The target was a DUF4325 domain-containing protein from Oceanospirillaceae.

Target sequence: MKTYKMQEIFGIVCGDGTKALTFLKDCVLPSLQEKNSTVFDFEGVRVLSSSFSNALFGNLIINEGKSALTQIRFVNTSSLVQSEIKSGITLGLSKHSMKWHSEAITA

Starting nanobody, numbered sequentially rather than by an antibody scheme: EVQLVESGGGLVQAGESLRLSCAASGSIADSLYVGWYRQPPGKQREGVAAIDINGAASYAESVKGRFAISKANAKNTVYLQMNSLRPEDTAVYYCKVRRVVNAYWGQGTQVTVSS

Structure prediction before any mutation:
Amino acid sequence: MKTYKMQEIFGIVCGDGTKALTFLKDCVLPSLQEKNSTVFDFEGVRVLSSSFSNALFGNLIINEGKSALTQIRFVNTSSLVQSEIKSGITLGLSKHSMKWHSEAITA
Amino acid sequence: EVQLVESGGGLVQAGESLRLSCAASGSIADSLYVGWYRQPPGKQREGVAAIDINGAASYAESVKGRFAISKANAKNTVYLQMNSLRPEDTAVYYCKVRRVVNAYWGQGTQVTVSS
Repeated sequence: MKTYKMQEIFGIVCGDGTKALTFLKDCVLPSLQEKNSTVFDFEGVRVLSSSFSNALFGNLIINEGKSALTQIRFVNTSSLVQSEIKSGITLGLSKHSMKWHSEAITA
Repeated sequence: EVQLVESGGGLVQAGESLRLSCAASGSIADSLYVGWYRQPPGKQREGVAAIDINGAASYAESVKGRFAISKANAKNTVYLQMNSLRPEDTAVYYCKVRRVVNAYWGQGTQVTVSS
């Protein structure tokens, strides 16, 4: 299991899509491809911009497909942060040819 | 919190069809995906089909062409049409709803396919 404390990495405002994309490529995708479950911890994050969410979560779905959602969890999210996460994932789903694989039994 | 109730399971002969329903106590339109899972006897639970927030359906290879998932957002209901059933489809079938933070599961409905 890999936990990313988003406020520690990006600050109170997660707004830089270029940094989000680098983080995805360097950290998140390798961990998911090794079958690690991943937690995004938004404690202390007040703002998640659409550019950041599209870059990180949109591209995560484009690369890994719908089944990646079974390996990831989002914790300590405000309703505004949840809305942006949902928007980015929804965009990624619209752009990816969906695959379905067996899901590991997790919470 | 979302409560899910599956129905439509039963005992059928190979080659026959069943339609499963999953009634949700809350909106499924806002869910990232809704789907069906199954647990065959003595095996781990496995994914069968999912339909995402954009209405795109995905299937396990073992059921492609035989099963069809659909949802009726206005009725908060998810369906699984199961055609050309085989003995290896025997399992408890579970409905799942995935929101951003939480996932919710139904209690399951038994499907038994005899030769």

Every structure and every effect on binding here is a computed estimate, and none was measured.

Carrying glutamate in place of Asp52, valine in place of Ile53 and valine in place of Ser58, the nanobody formed a complex predicted to be far less stable than that of the starting design, which remained the incumbent. No reliable pose emerged. In CDR2, Asp52 had made a salt bridge and Ser58 a hydrogen bond to target Lys66, while Ile53 lay against target Thr90. Lengthening the acid and removing the hydroxyl may have disturbed the hold on the lysine.

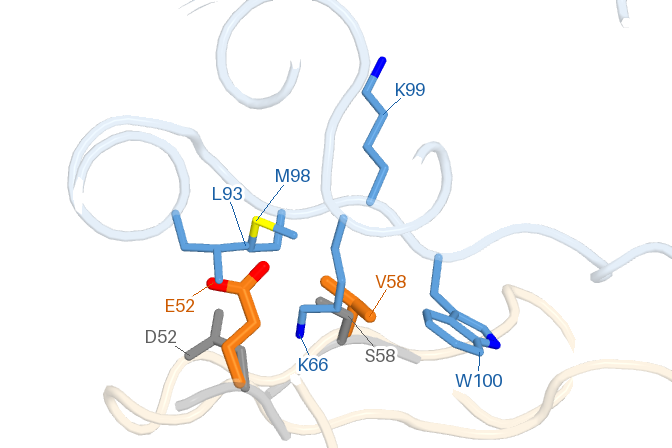
Valine 58 and glutamate 52 overlaid on the incumbent's pose near target Lys66, Leu93 and Trp100, with old side chains gray, new ones orange and target residues blue. Each close-up shows one of several predicted models, with close polar atoms joined by dashes; the text follows the consensus of the predictions, so the two can differ.

With arginine in place of both Ile51 and Ala57, glutamine in place of Ser58 and histidine in place of Val100, predicted binding weakened sharply. The mutant could not be placed with confidence. Val100 in CDR3 had nestled against target Phe74, Ile85 and Lys86, a largely greasy site that probably suited a polar ring poorly. The arginines also added positive charge to a loop facing target Lys66.

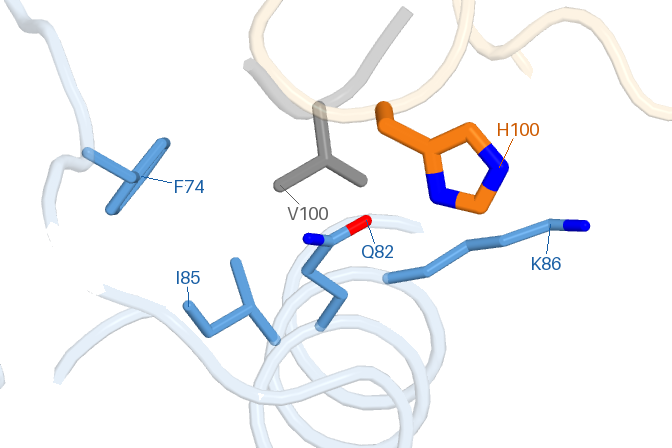
Histidine 100 overlaid on the incumbent's pose beside target Phe74, Gln82, Ile85 and Lys86.

The expected effect on affinity of phenylalanine in place of Tyr33, tyrosine in place of Ile51 and alanine in place of Ile53 was strongly detrimental. Tyr33 in CDR1 had rested on target Leu69 and Trp100. Alanine would offer target Thr90 less surface than Ile53 did, but without a credible pose the cause stayed open.

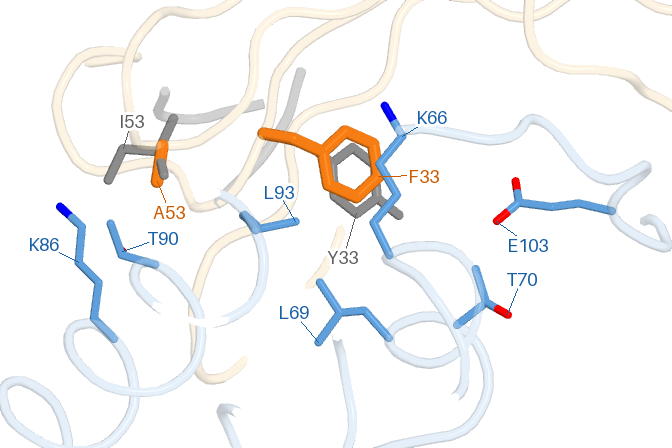
Phenylalanine 33 and alanine 53 with target Leu69, Thr70, Lys86 and Thr90.

A mutant with isoleucine in place of Leu32, leucine in place of Ile51 and arginine in place of both Asn54 and Tyr59 fell far short of the incumbent in predicted binding. Its pose was unresolved. Leu32 had fitted against target Leu69, Lys86 and Ile89, and Asn54 had hydrogen-bonded to the backbone of target Thr90. Shifted branching and a much longer side chain could each have spoiled those fits.

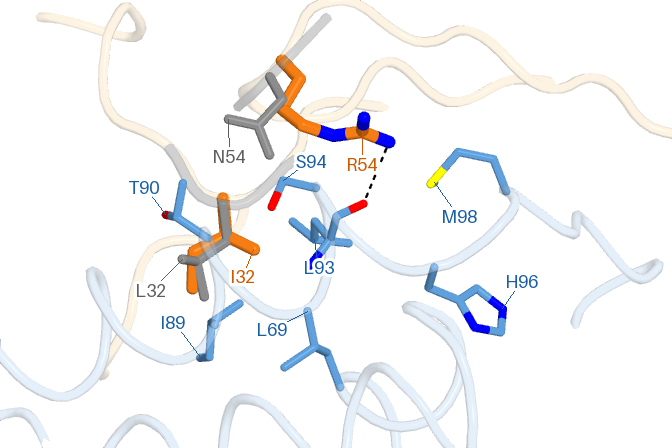
Arginine 54 and isoleucine 32 with target Leu69, Ile89, Thr90 and Leu93.

For this binder, asparagine in place of Asp30, tryptophan in place of Leu32, glycine in place of Ser58 and leucine in place of Val101 were predicted to hinder binding severely. No dependable pose was found. Asparagine lacked the charge for Asp30's salt bridge to target Lys86, glycine lacked the serine hydroxyl, and tryptophan may have been too large for the leucine's site.

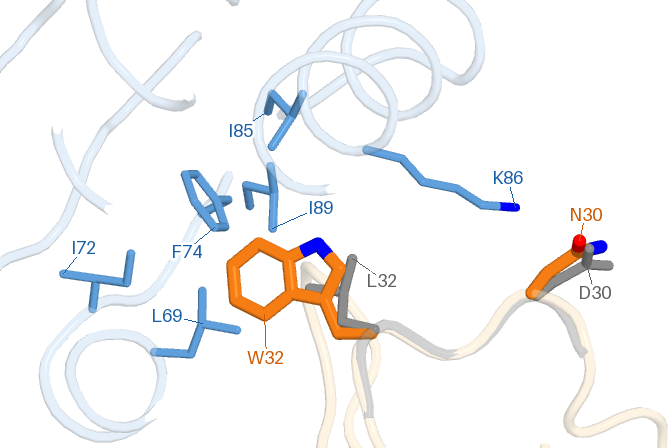
Tryptophan 32 and asparagine 30 overlaid on the incumbent's pose near target Leu69, Lys86 and Ile89.

Carrying glutamine in place of Asp30, tyrosine in place of Ile51 and threonine in place of Ser58, the modelled complex appeared much less stable, again without a trustworthy pose. Threonine kept a hydroxyl, so the neutralized partner of target Lys86 was a likelier culprit. Ile51 had no steady target contact, though replacing it might have unsettled CDR2 itself.

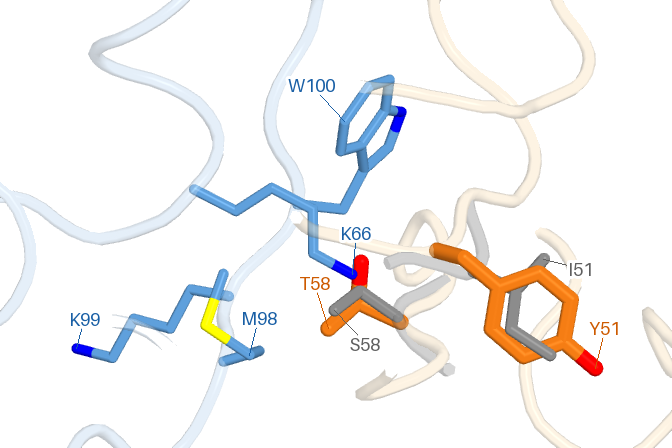
Threonine 58 and tyrosine 51 overlaid on the incumbent's pose near target Lys66 and Trp100.

With tyrosine in place of Asp52, glutamine in place of Ser58 and isoleucine in place of Val100, predicted binding weakened. The pose shifted. Tyr52 lay across target Lys66, Leu69 and Leu93, and Ile100 added a contact with target Gln82. However, both the salt bridge and the side-chain hydrogen bond to target Lys66 vanished, as did the contacts of binder Tyr33 and Tyr37 with target Trp100. The new packing apparently did not repay these losses.

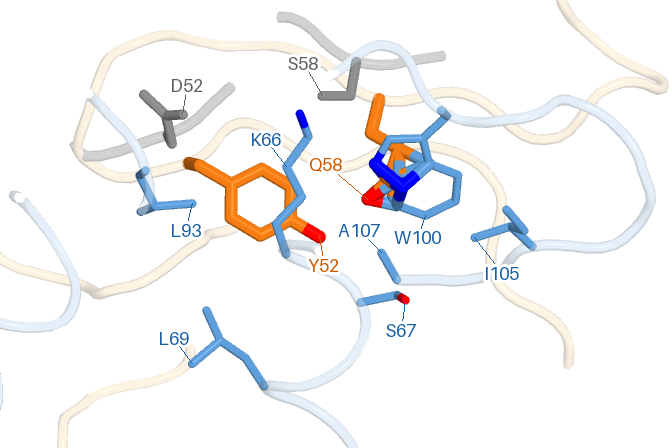
Glutamine 58 and tyrosine 52 with target Lys66, Leu69, Leu93 and Trp100.

Little effect on affinity was expected from lysine in place of Ala57, threonine in place of Ser58 and asparagine in place of Arg99, and the incumbent stayed. Thr58 preserved the hydrogen bond to target Lys66 while trading target Trp100 for Ile105. Neither of the other new side chains engaged the target steadily, which probably explained the tolerance.

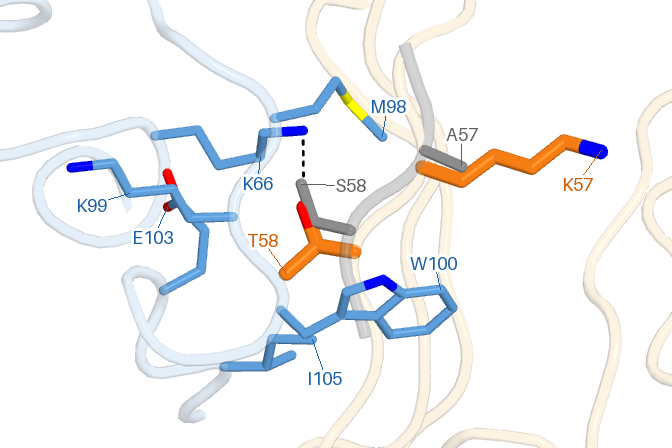
Threonine 58 and lysine 57 with target Lys66, Trp100 and Ile105.

A mutant with phenylalanine in place of Tyr33, tyrosine in place of Asp52 and aspartate in place of Ala56 outperformed the incumbent in predicted binding and replaced it, all three mutations carrying forward. In a shifted pose, Phe33 met target Leu69 and Thr70, and Tyr52 again covered target Lys66, Leu69 and Leu93. Ala56 had bonded to target Lys66 only through its backbone, whereas Asp56 formed a salt bridge with it and a hydrogen bond to target Ser97. Binder Asn54 now bonded to the backbone of target Leu93, while contacts with target Trp100 receded.

Both aromatic mutations had appeared in losing mutants, so context evidently mattered. Plausibly, an acid at 56 took over the charge pairing and freed position 52 to cover hydrophobic surface.

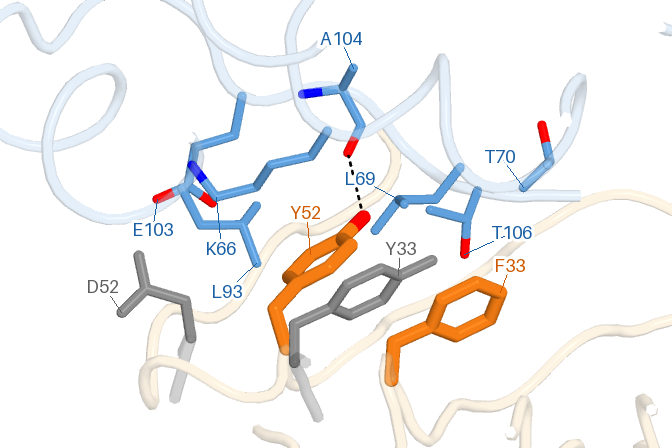
Tyrosine 52 and phenylalanine 33 with target Lys66, Leu69, Thr70 and Leu93.

For the new incumbent, leucine in place of Asp30, tyrosine in place of Phe33 and proline in place of Ser58 were predicted to hinder binding greatly. Leu30 only grazed target Lys86, with no salt bridge, and Tyr33 kept target Leu69 but lost Thr70. Pro58 reached target Ile105, though it may also have strained the backbone. This was another loss accompanying removal of the charge at 30.

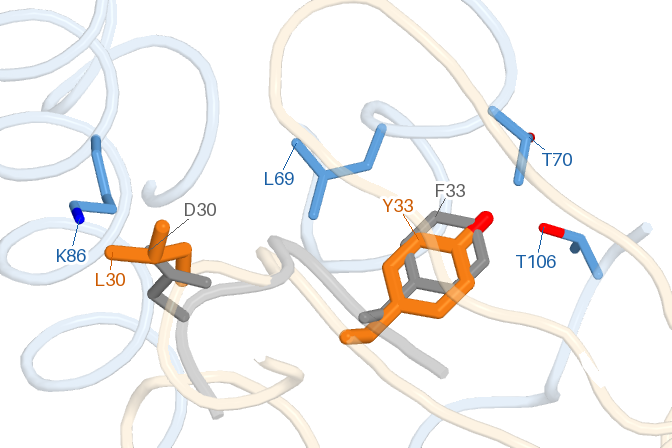
Tyrosine 33 and leucine 30 with target Leu69, Thr70 and Lys86.

Carrying alanine in place of Ser31, tyrosine in place of Phe33, glutamate in place of Asp56 and proline in place of Ala57, the modelled complex appeared less stable. Glu56 retained the salt bridge to target Lys66 but no longer hydrogen-bonded to target Ser97, and Tyr33 again missed target Thr70. Ala31 and Pro57 made little or no contact, so those small losses, or a stiffened CDR2, may have been responsible.

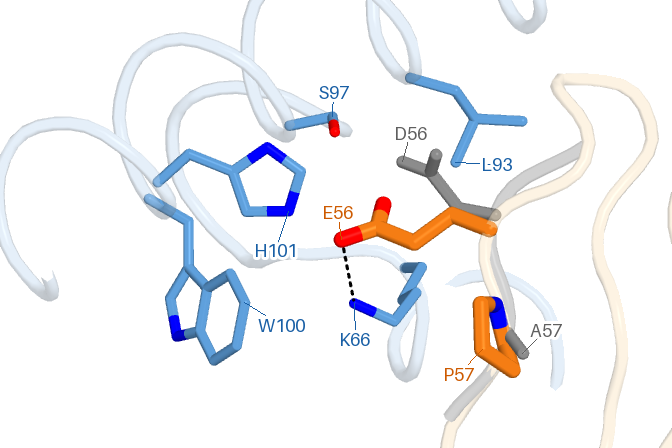
Glutamate 56 and proline 57 with target Lys66, Leu93 and Ser97.

With tyrosine in place of Phe33, serine in place of Tyr52, threonine in place of Ile53 and isoleucine in place of Ser58, predicted binding dropped steeply. No convincing pose remained. Serine could hardly span the target leucines as Tyr52 had, and threonine offered less nonpolar surface to target Lys86 and Thr90, on which Ile53 had rested.

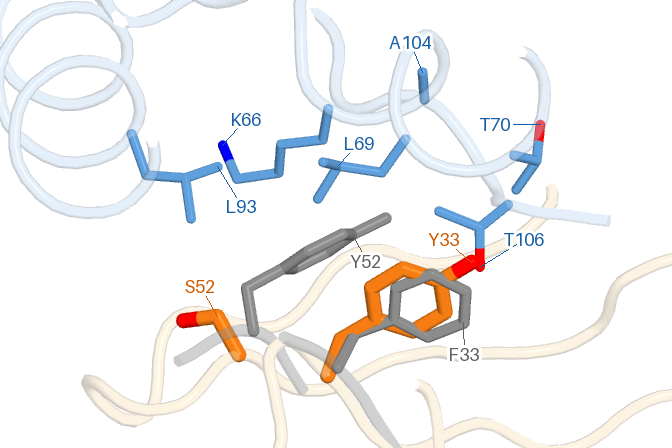
Tyrosine 33 and serine 52 overlaid on the incumbent's pose near target Lys66, Leu69, Thr70 and Leu93.

The expected effect on affinity of tyrosine in place of Phe33, aspartate in place of Tyr52, glutamate in place of Asp56 and lysine in place of Ala57 was highly unfavorable. The pose shifted and several starting contacts returned. Asp52 took back the salt bridge to target Lys66, leaving Glu56 only a backbone hydrogen bond, and binder positions 52 and 54 both let go of target Leu93. A salt bridge alone seemed a poor substitute for one combined with aromatic packing.

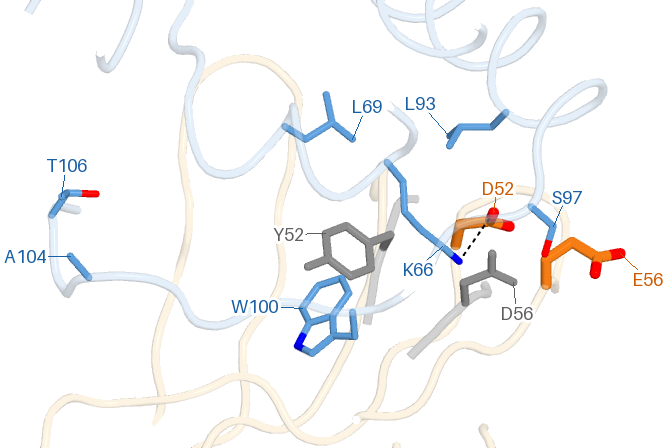
Aspartate 52 and glutamate 56 with target Lys66, Leu69, Leu93 and Ser97.

A mutant with aspartate in place of Tyr52, serine in place of Asp56, arginine in place of Ser58 and methionine in place of Val101 trailed the incumbent widely in predicted binding. Its placement was uncertain. It lacked both the ring and the acid at 56 that had flanked target Lys66, and the arginine may have repelled that lysine.

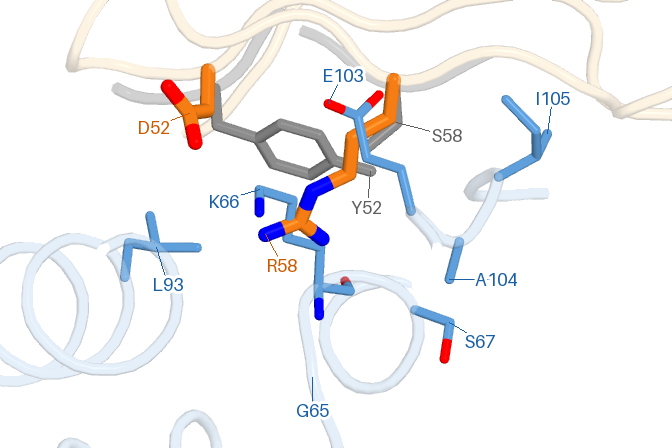
Aspartate 52 and arginine 58 overlaid on the incumbent's pose near target Lys66, Leu93 and Glu103.

For this binder, glutamine in place of Phe33, asparagine in place of Ser58, threonine in place of Val100 and glutamine in place of Val101 were predicted to hinder binding badly. No pose could be trusted. Threonine has nearly valine's shape, but its hydroxyl would face target Phe74 and Ile85, just as glutamine at 33 would face target Leu69. Burying polar groups at both sites was probably costly.

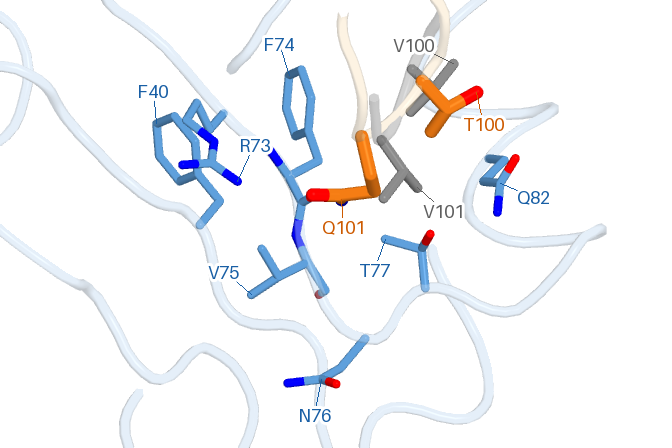
Threonine 100 and glutamine 101 overlaid on the incumbent's pose near target Phe74, Thr77 and Gln82.

Carrying aspartate in place of Asn54, valine in place of Ala57 and glutamate in place of Ser58, the modelled complex appeared far less stable. Asp54 still touched target Leu93 but lost the hydrogen bond to its backbone, presumably because a carboxylate cannot donate one as an amide can. Binder Leu32 also left target Lys86. Val57 made no steady contact, and Glu58 leaned on target Lys66 without a salt bridge.

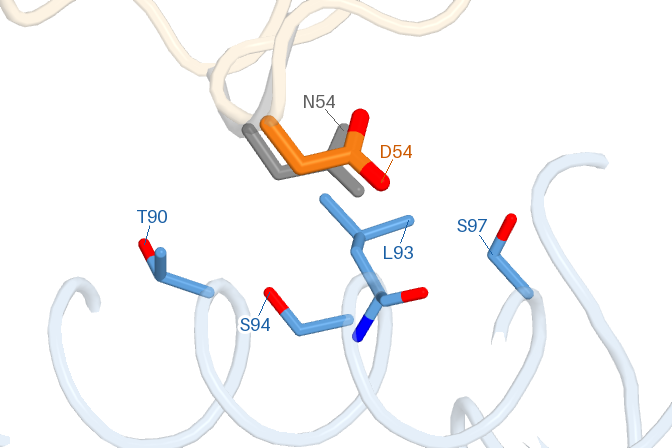
Aspartate 54 with target Thr90, Leu93, Ser94 and Ser97.

With glutamate in place of Asp56, isoleucine in place of Ala57 and threonine in place of both Ser58 and Val101, predicted binding held roughly steady, and the incumbent stayed. This time Glu56 kept both the salt bridge to target Lys66 and the hydrogen bond to target Ser97, suggesting either acid could serve. Thr58 rested on the lysine, and Thr101 only brushed the target. Binder Asn54 lost its bond to the target backbone, so losing that bond was unlikely to explain the preceding mutant's drop alone.

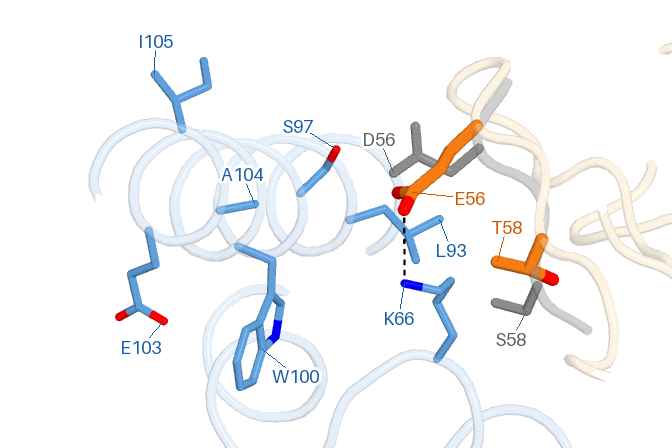
Glutamate 56 and threonine 58 with target Lys66, Leu93 and Ser97.

The expected effect on affinity of phenylalanine in place of Leu32, isoleucine in place of Phe33 and glutamine in place of Asp56 was very damaging. Phe32 reached target Phe74, but the pose shifted, with binder Val100 losing target Ile85 and binder Val101 losing target Gln82. The larger ring may have crowded CDR3. Ile33 lost target Thr70, and neutral Gln56 abandoned target Lys66 and Ser97 for Met98.

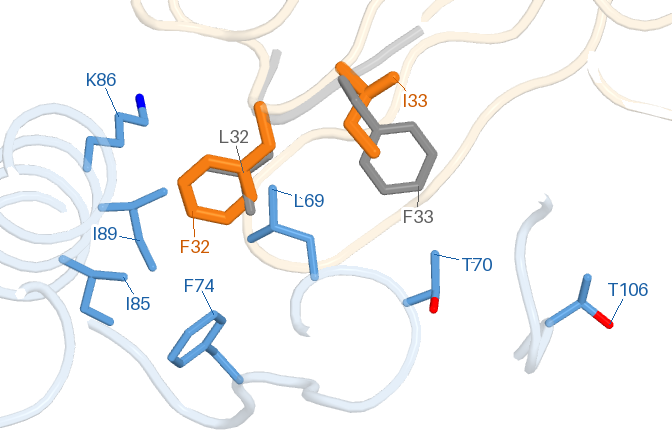
Phenylalanine 32 and isoleucine 33 with target Leu69, Phe74, Ile85 and Ile89.

A mutant with aspartate in place of Ser58, threonine in place of both Arg99 and Val101, and proline in place of Ala103 surpassed the incumbent in predicted binding and replaced it. Asp58 lay against target Lys66, which serine had only grazed, though it formed no salt bridge. Thr101 traded packing against target Gln82 for light contact with target Arg73, Phe74, Thr77 and Gln82, while Thr99 and Pro103 had no steady contact. These changes did not clearly explain the gain. Less positive charge near a basic surface, or a stiffer CDR3, might have contributed.

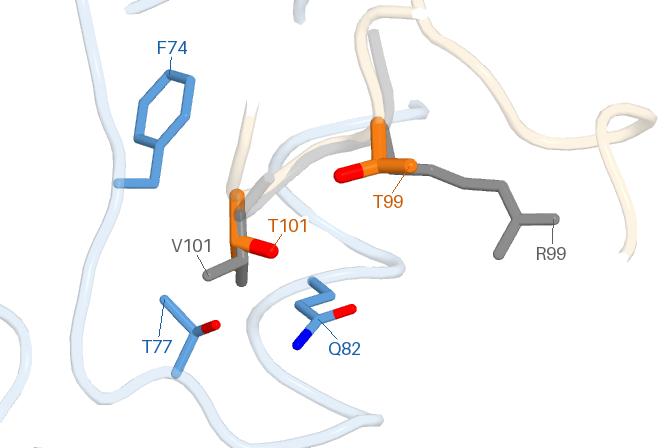
Threonines 101 and 99 with target Phe74, Thr77 and Gln82.

This mutant was the best overall, retaining Phe33, Tyr52, Asp56, Asp58, Thr99, Thr101 and Pro103. It was predicted to bind far better than the starting nanobody, with a moderately confident interface.

Final sequence: EVQLVESGGGLVQAGESLRLSCAASGSIADSLFVGWYRQPPGKQREGVAAIYINGDADYAESVKGRFAISKANAKNTVYLQMNSLRPEDTAVYYCKVRTVTNPYWGQGTQVTVSS

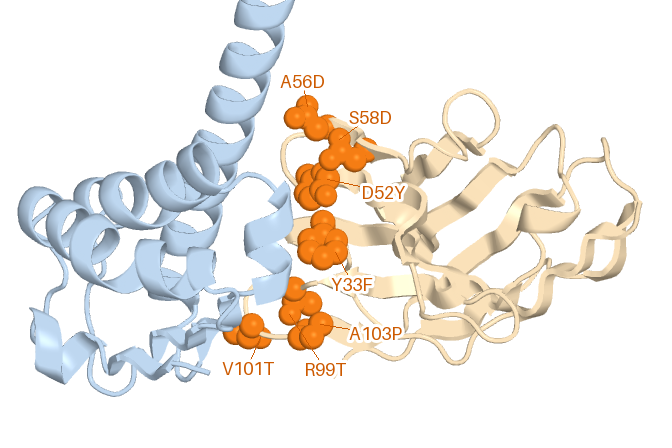
The final complex, with the target pale blue, the binder pale orange and side chains differing from the start as orange spheres.

The predictions favored a binder that paired acids with two target lysines and covered the hydrophobic helical surface between them, although no mutation was tested alone. Binder Asp30 served target Lys86, and an acid at 56 served target Lys66 and Ser97. Between these, the favored binder residues were phenylalanine at 33 against target Leu69 and Thr70, tyrosine at 52 across target Lys66, Leu69 and Leu93, and aliphatic Leu32, Ile53 and Val100 against target Ile89, Thr90 and the Phe74–Ile85 patch, respectively. Binder Asn54 lay on target Leu93, while in CDR3, Arg98 hydrogen-bonded to the backbone of target Leu69 and Ile72, and Asn102 to target Arg73.

Binder positions 57 and 99 appeared tolerant, 58 accepted serine, threonine or aspartate, and 101 accepted valine or threonine. The predictions argued against neutralizing the acids at 30 or 56, giving up either ring once the acid at 56 was present, enlarging Leu32, shrinking Ile53, replacing Ile51 or Asn54, or putting a polar side chain at 100.